Interviewer: The target is a putative cold-shock DNA-binding protein.

Its sequence is: MPTGTVKFFNEDKGFGFITPENGGTDVFVHVSALQRGGTLKEGQKVSYELGQDRKTGKSKAENVSAL

The starting nanobody, numbered sequentially, is: QVQLVESGGGLVQAGGSLRLSCAASGSIDSIDILGWYRQAPGKQRELVAVIYNRRYTSYADSVEGRSTISSDNAKNTVYLQLSSLKPEDTAVYYCNAEDLLRRRSGGDGDYWGQGTQVTVSS

Modelled complex:
């Protein structure tokens, strides 16, 4: 199960990026992917699943949970 | 709607530099994520660089330390500076813009340019 740290989160626009714990390219996260709702904070540790936007093919985080 | 036009590509020798420009037909002030992708022959399109929140940047490992993405909102333009170019950087480079508020149901706020060819000779 991938884990990472929130690099930043823009609460007004509802998005941010996650730095994967084991390296690799930062992963986009939208607030709608949070399993319990709410928001994220810079430095928050999270678990997530790596998904793909079906229309654009871009990677994104899904089922994101605070740790 | 925003239309994007890339320029600045071309043929360059290995070790050289290029600055790619992406001119937008509309204001990019409301655009959440601006980026550059590339597609080499026989490969999938891949992220090169992204700038988000007008401040934070992220780069693919293959170009980190050799590239800089920036935007100039007054000129409605996104730039990608590439240096220390290698033959493996040869690809069509695409500008991308995402307006997340407009893209709530997926797809409507995701804009792509037509691409500019970068060819790096050995």
């Amino acid at each position: 199960m991938p884990t990472g740290t929130v690099k930043f989160f823009n609460e007004d626009k509802g998005f941010g990026f996650i730095t994967p714990e084991n390296g690799g390219t930062d992963v986009f996260v939208h607030v709608s992917a949070l399993q319990r709702g709410g928001t994220l904070k810079e430095g928050q540790k999270v678990s997530y699943e790596l998904g793909q936007d079906r229309k654009t093919g871009k990677s994104k985080a899904e089922n994101v949970s605070a740790l | 709607q925003v239309q994007l036009v890339e320029s600045g590509g071309g043929l360059v020798q290995a070790g050289g530099s290029l600055r790619l420009s992406c001119a937008a037909s509309g204001s990019i002030d409301s655009i959440d994520i601006l980026g550059w992708y590339r597609q080499a022959p026989g490969k999938q399109r891949e992220l090169v660089a992204v700038i988000y929140n007008r401040r934070y940047t992220s780069y693919a490992d293959s170009v980190e330390g050799r590239s800089t993405i920036s935007s100039d909102n007054a000129k409605n333009t996104v730039y990608l500076q590439l240096s220390s170019l290698k033959p493996e950087d040869t690809a069509v480079y695409y500008c991308n813009a995402e307006d997340l508020l407009r893209r709530r149901s997926g797809g409507d706020g995701d804009y792509w340019g037509q691409g500019t060819q970068v060819t790096v000779s050995s």

All structures and binding effects here come from computation rather than measurement.

What do S58F and G106I do to the predicted strength of the complex?

Designer: Nothing notable, so the starting design remains our working design. In CDR2, binder Ser58 hydrogen-bonds to target Asp26. Phenylalanine cannot, and in a different pose it lies against target Phe17, Phe28 and Lys58, perhaps trading polar contact for nonpolar. In CDR3, Gly106 grazes target Lys55, while isoleucine finds no steady partner.

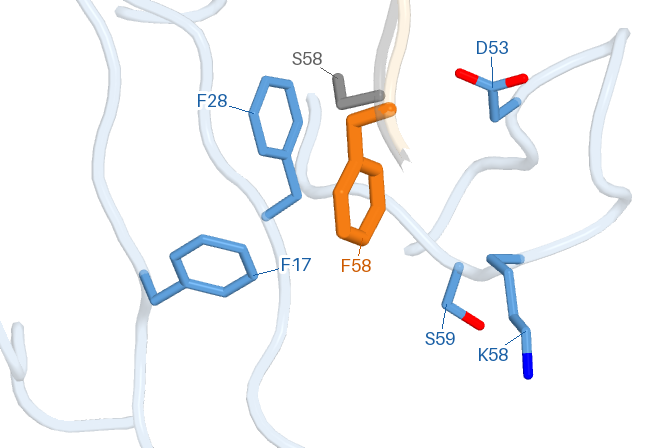
S58F with target Phe17, Phe28 and Lys58, the old binder overlaid on the new pose, showing the old side chain in gray, the new in orange and target residues in blue. Here and below, any dashes link polar atoms that lie close in one sampled model; a bond that most other predictions lack is treated as absent in the text.

Interviewer: Is binding preserved in the D32Y variant?

Designer: No, it's predicted to be reduced. Binder Asp32, in CDR1, forms a salt bridge with target Lys13 and touches Phe15. Tyrosine leaves the pose uncertain, but losing that charge pair is a plausible cause.

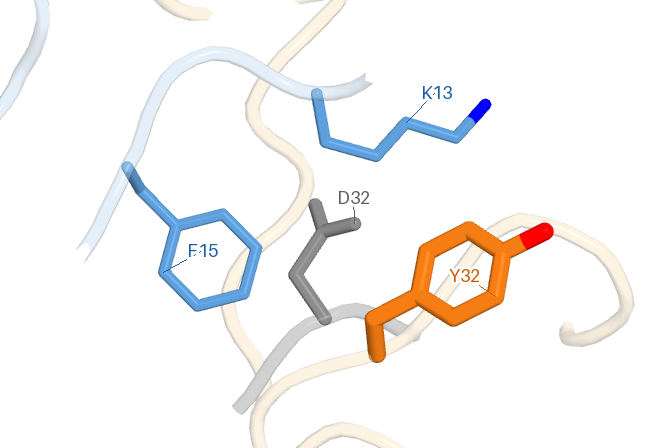
D32Y beside target Lys13 and Phe15.

Interviewer: What's your verdict on N53S: a help, a hindrance, or neither?

Designer: Neither, really, in the predictions, so we keep Asn53. This CDR2 residue only brushes target Phe8, Asn10 and Phe15, so it may have little to lose, although the serine variant can't be placed reliably.

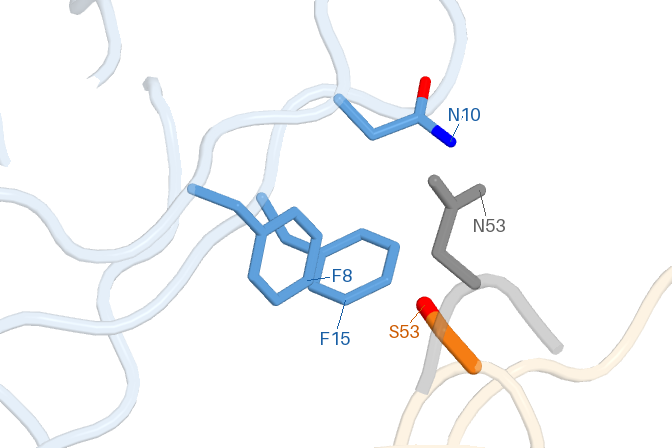
N53S near target Phe8, Asn10 and Phe15.

Interviewer: Is the variant with D32F, Y56L and E98D predicted to bind more strongly?

Designer: No, it appears to bind more weakly, and its pose is unclear. Binder position 32 again loses the charge that pairs with target Lys13. CDR2's Tyr56 gives up the ring resting on target Phe8, and CDR3's Glu98 gets a shorter reach toward target Lys58. Any of these could be responsible.

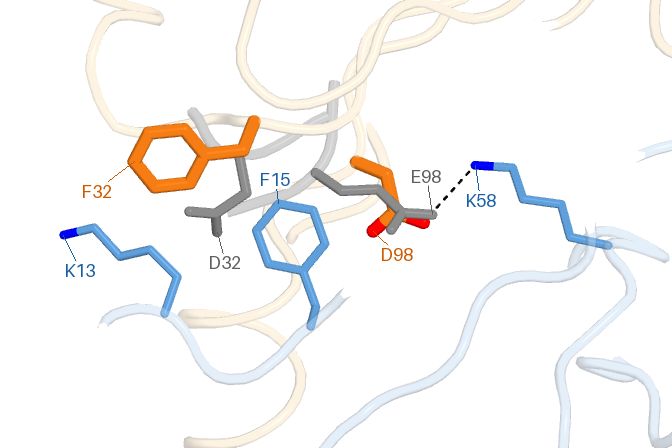
D32F and E98D with target Lys13, Phe15 and Lys58.

Interviewer: Tell me whether E98K on its own affects binding.

Designer: It seems to: predicted binding weakens. Binder Glu98 lies against target Lys58 and forms a salt bridge with it. No dependable pose emerges for the variant, but replacing attraction with two neighboring positive charges would explain the loss.

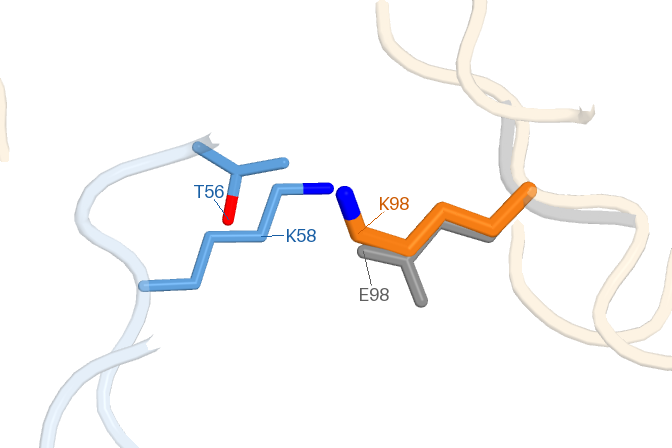
E98K overlaid on the earlier design's pose, near target Thr56 and Lys58.

Interviewer: What do S30A, I33F and N96Q do to the complex?

Designer: They're predicted to weaken it, leaving the arrangement in doubt. In CDR1, Ser30 hardly reaches target Lys13, while Ile33 sits against target Phe15 and Phe28. CDR3's Asn96 hydrogen-bonds to target Lys58. A bulkier ring or a longer amide might spoil those fits, but the effects can't be separated.

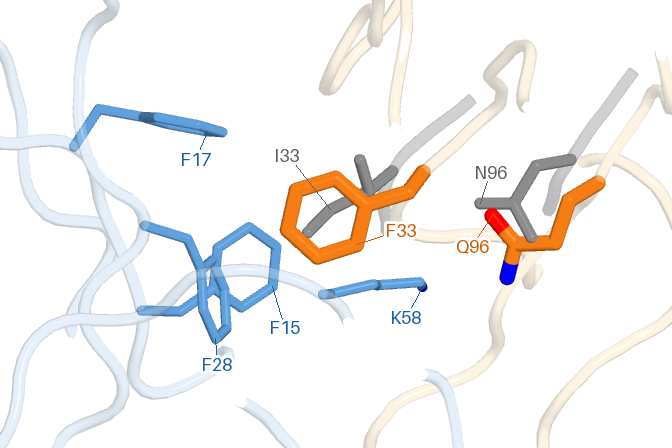
I33F and N96Q with target Phe15, Phe17, Phe28 and Lys58.

Interviewer: Is binding preserved with T57H and L100I?

Designer: Preserved and greatly improved, by prediction, and this becomes the working design. In CDR2, His57 keeps threonine's backbone hydrogen bond to target Lys7. In CDR3, Ile100 meets target Phe15 and Phe28, as leucine does.

The differences show up elsewhere. Binder Tyr52 gains a hydrogen bond to target Asp26, binder Tyr56 now leans on target Lys7, and binder Ser58 switches its hydrogen bond to the backbone of Asp26. CDR2 may be better seated, though neither mutation can take the credit alone.

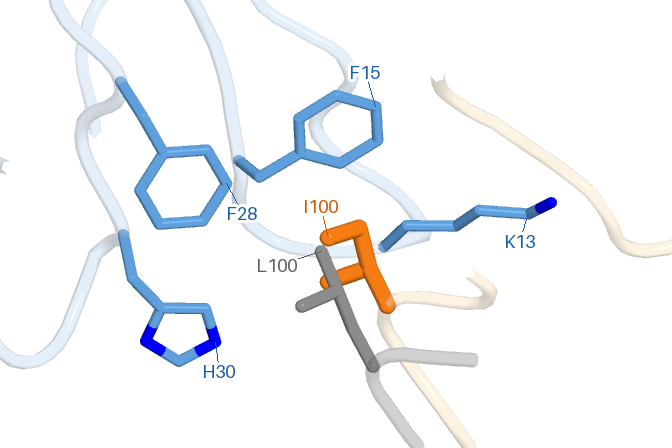
L100I with target Lys13, Phe15, Phe28 and His30.

Interviewer: Would H57T, D99N and I100L together be a help, a hindrance, or neither?

Designer: A large predicted hindrance, with no trustworthy pose. This reverses both mutations just adopted, at the binder positions facing target Lys7 and the Phe15 and Phe28 pair. That might be explanation enough. CDR3's Asp99 has no stable target contact, and the effect of neutralizing it isn't isolated.

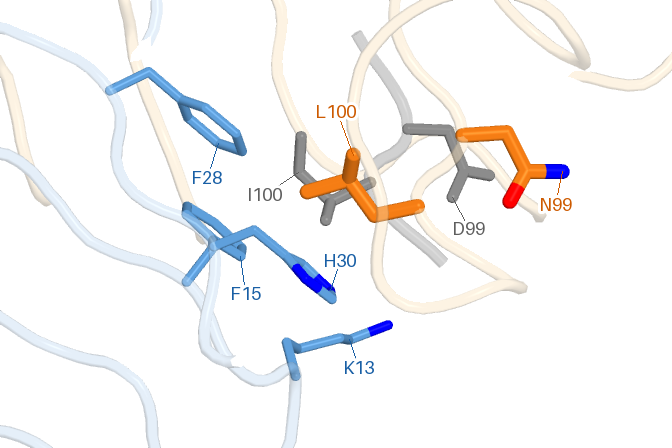
I100L and D99N near target Lys13, Phe15, Phe28 and His30.

Interviewer: Is the Y52L variant predicted to bind more strongly?

Designer: No, it appears to bind far more weakly. Binder Tyr52 spans target Lys7, Phe8, Phe17 and Asp26, and hydrogen-bonds to that aspartate. Leucine retains only the two phenylalanines, and binder Ser58 also loses its bond to the Asp26 backbone. Hydrophobicity alone seems insufficient here: tyrosine offers both a broad ring and a polar tip.

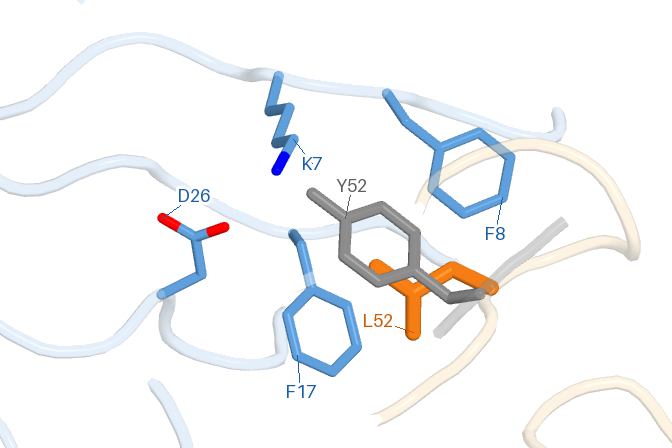
Y52L with target Lys7, Phe8, Phe17 and Asp26.

Interviewer: Tell me whether Y59W and D110Y affect binding.

Designer: They seem to: predicted binding weakens sharply, and the placement becomes unreliable. CDR2's Tyr59 just skims target Thr25, whereas CDR3's Asp110 touches target Thr56 and pairs with the charge of Lys58. Losing that salt bridge is a likely contributor, though the larger tryptophan could matter too.

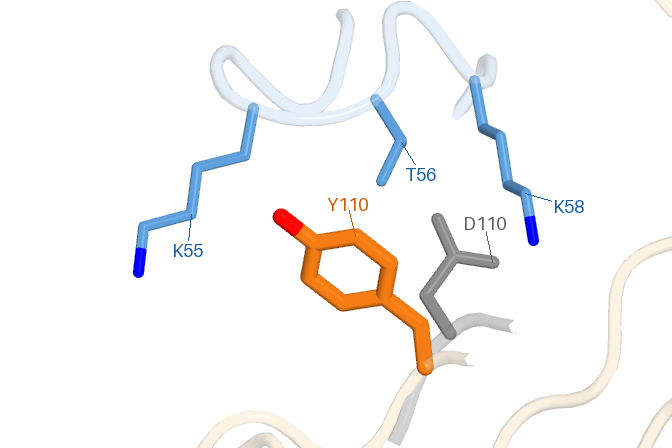
D110Y near target Lys55, Thr56 and Lys58.

Interviewer: What do Y56V and Y59F do to the strength of the complex?

Designer: They weaken it greatly in the prediction, and the pose shifts. Binder Tyr56 covers target Lys7 and Phe8, while valine holds no lasting contact, probably because it is too short. Binder position 59 stays marginal, now grazing target Phe28 instead of Thr25. I suspect the valine more, without a variant to isolate it.

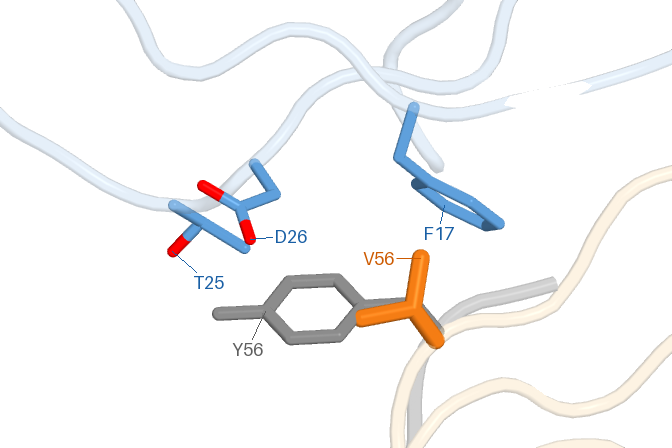
Y56V with target Phe17, Thr25 and Asp26, the old binder overlaid on the new pose.

Interviewer: Is binding preserved with Y52D and Y56R?

Designer: No, it's predicted to be much reduced. Binder Asp52 trades tyrosine's contacts for a hydrogen bond to target Asn10, and Arg56 finds no consistent partner. As the binder shifts, its Val50 reaches target Phe17, but its Ile33 leaves Phe17, Asn53 leaves Phe8, and His57 loses the bond to Lys7. These charged side chains seem poor replacements for rings on an aromatic surface.

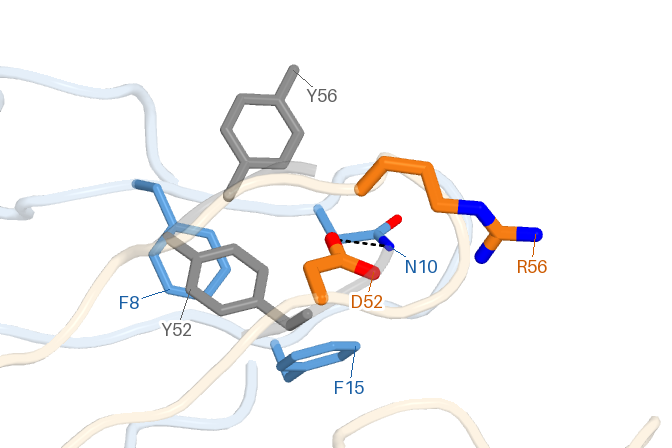
Y52D and Y56R with target Phe8, Asn10 and Phe15, the old binder overlaid on the new pose.

Interviewer: What's your verdict on Y52F with D110W?

Designer: A hindrance, as modelled. Binder Phe52 keeps target Lys7, Phe8 and Phe17, but without the hydroxyl it loses Asp26, although binder Ser58 picks up a hydrogen bond there. Binder Trp110 rests against target Lys55 and Thr56, giving up the salt bridge to Lys58. Either lost polar interaction could account for the decline.

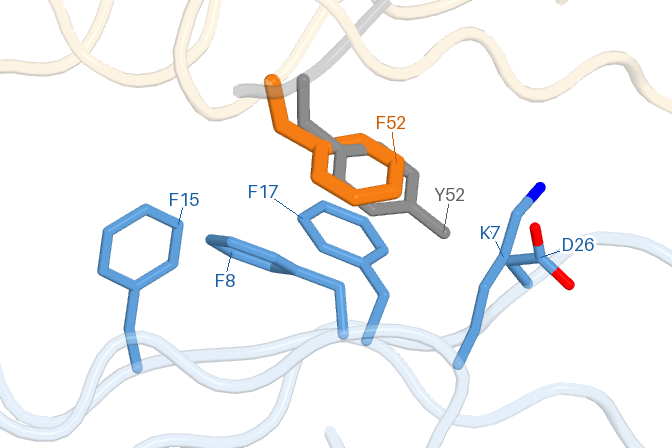
Y52F with target Lys7, Phe8, Phe15, Phe17 and Asp26.

Interviewer: Is the variant with I33R and Y59K predicted to bind more strongly?

Designer: No, it appears far weaker, with no well-defined pose. Binder Ile33 nestles among target Phe15, Phe17 and Phe28, where a long, charged arginine may be hard to accommodate. The lysine replaces only a glancing contact with target Thr25, but its added charge could contribute as well.

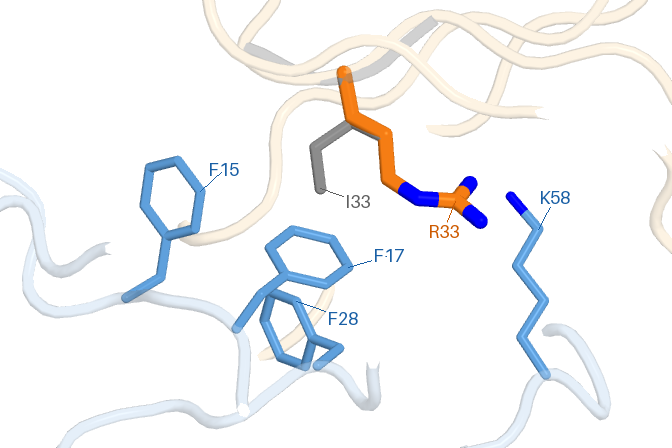
I33R overlaid on the earlier design's pose, with target Phe15, Phe17, Phe28 and Lys58.

Interviewer: Tell me whether Y52K, H57A and L101N affect binding.

Designer: They seem to: computed binding weakens greatly, and the geometry is uncertain. The binder loses Tyr52's ring and hydroxyl, and CDR3's Leu101, which lies along target Lys13, turns polar. Alanine could in principle keep His57's bond to target Lys7, since that uses the backbone. The blame can't be divided.

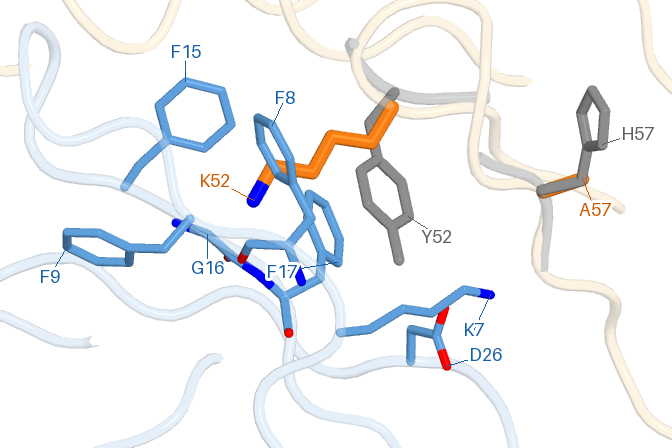
Y52K and H57A overlaid on the earlier design's pose, with target residues including Lys7, Phe8, Phe17 and Asp26.

Interviewer: What does L101V do to the strength of the complex?

Designer: It's predicted to strengthen it, so Val101 joins the working design. Both leucine and valine touch target Lys13, whose hydrocarbon stem suits a nonpolar neighbor. The smaller, branched valine might fit the loop better, but the contacts don't explain the gain.

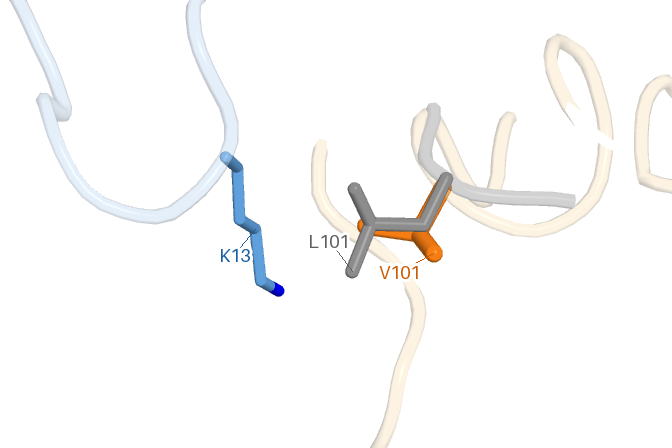
L101V beside target Lys13.

Interviewer: Is binding preserved with R104K and G106R?

Designer: Preserved and improved, in the prediction, and both carry forward. In CDR3, Arg104 touches target His30 and hydrogen-bonds to it and to target Ser32. Lysine keeps only the packing against His30. Binder Arg106 has no steady partner, where glycine brushes target Lys55. Those hydrogen bonds appear dispensable, but nothing in the contacts accounts for the improvement.

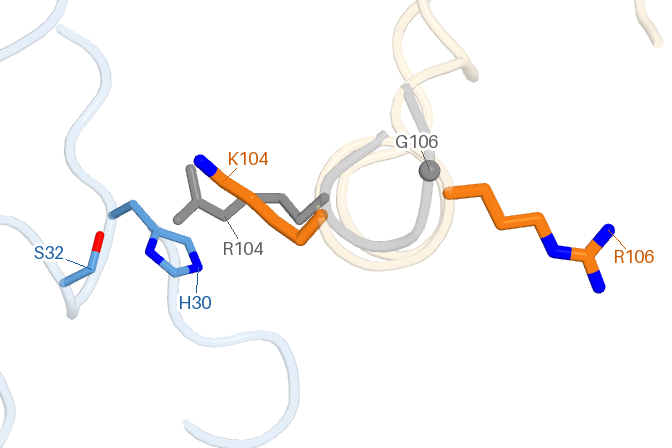
R104K and G106R with target His30 and Ser32.

Interviewer: Is Y52K by itself a help, a hindrance, or neither?

Designer: A major predicted hindrance, and the binder can't be positioned with confidence. Its Tyr52 lies against target Phe8 and Phe17 while hydrogen-bonding to Asp26. Lysine could in principle pair with that aspartate, but a flexible, charged chain apparently cannot replace the ring and hydroxyl.

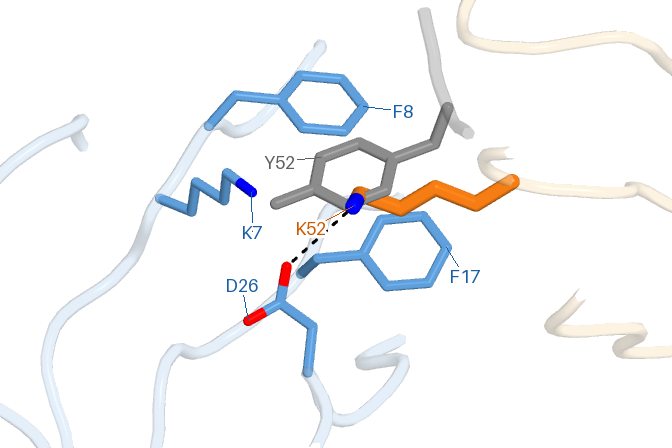
Y52K with target Lys7, Phe8, Phe17 and Asp26.

Interviewer: Is the variant with V50M, Y59L and K104Y predicted to bind more strongly?

Designer: Yes, it appears to, and all three are kept. In CDR2, Val50 has no steady contact, while the longer methionine reaches target Phe17 and Asp26. Binder Tyr104 keeps target His30 and adds Phe28. Binder Leu59 still skims target Thr25, though no longer Gly24. Meanwhile, binder Ile33 loses target Phe15, and binder Asp61 loses its hydrogen bond to the Gly24 backbone. Wider coverage of the aromatic surface plausibly outweighs those losses, though no mutation is isolated.

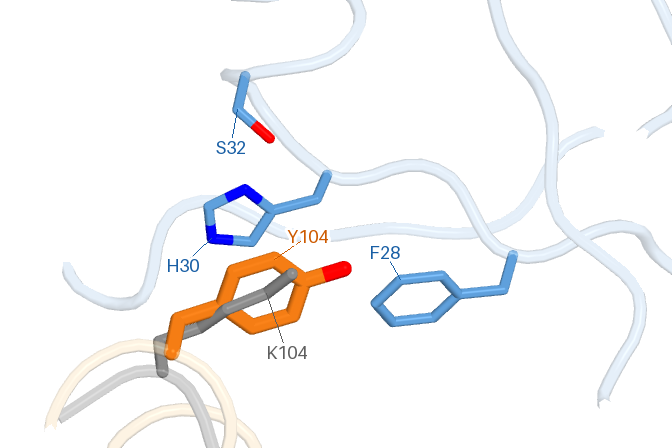
K104Y with target Phe28, His30 and Ser32.

Interviewer: Which design comes out best overall?

Designer: That last variant, which has a confidently modelled interface and is predicted to bind far better than the start. It carries V50M, T57H, Y59L, L100I, L101V, R104Y and G106R.

Its sequence is: QVQLVESGGGLVQAGGSLRLSCAASGSIDSIDILGWYRQAPGKQRELVAMIYNRRYHSLADSVEGRSTISSDNAKNTVYLQLSSLKPEDTAVYYCNAEDIVRRYSRGDGDYWGQGTQVTVSS

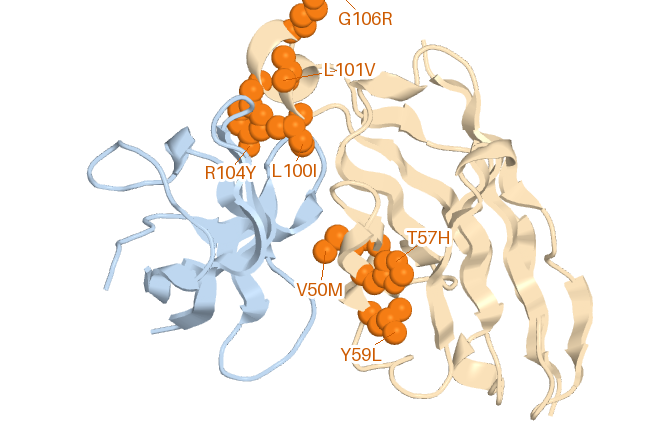
The final complex, with the target pale blue, the binder pale orange and side chains that differ from the start as orange spheres.

Interviewer: So what does this target want from a binder?

Designer: The predictions favor nonpolar and aromatic cover for its exposed Phe8, Phe15, Phe17 and Phe28. On the binder, that comes from Ile33, Met50, Tyr52, Tyr56, Ile100 and Tyr104. Tyr52 has the clearest support, with its ring on the phenylalanines and its hydroxyl at target Asp26. Beside it, binder His57 and Ser58 supply hydrogen bonds to target Lys7 and Asp26.

Around that patch, they favor complementary charges. Binder Asp32 pairs with target Lys13, which also has the small, nonpolar Val101 alongside. Binder Glu98 and Asp110 pair with target Lys58, supported by Asn96 and the framework's Tyr37 and Trp112. Binder Arg103 pairs with target Asp53.

They argue against replacing Tyr52, putting an aromatic residue at binder position 32 or reversing the charge at 98. Less directly, since those mutations come in combinations, they disfavor losing Tyr56 or Asp110 and putting bulk or charge at binder position 33.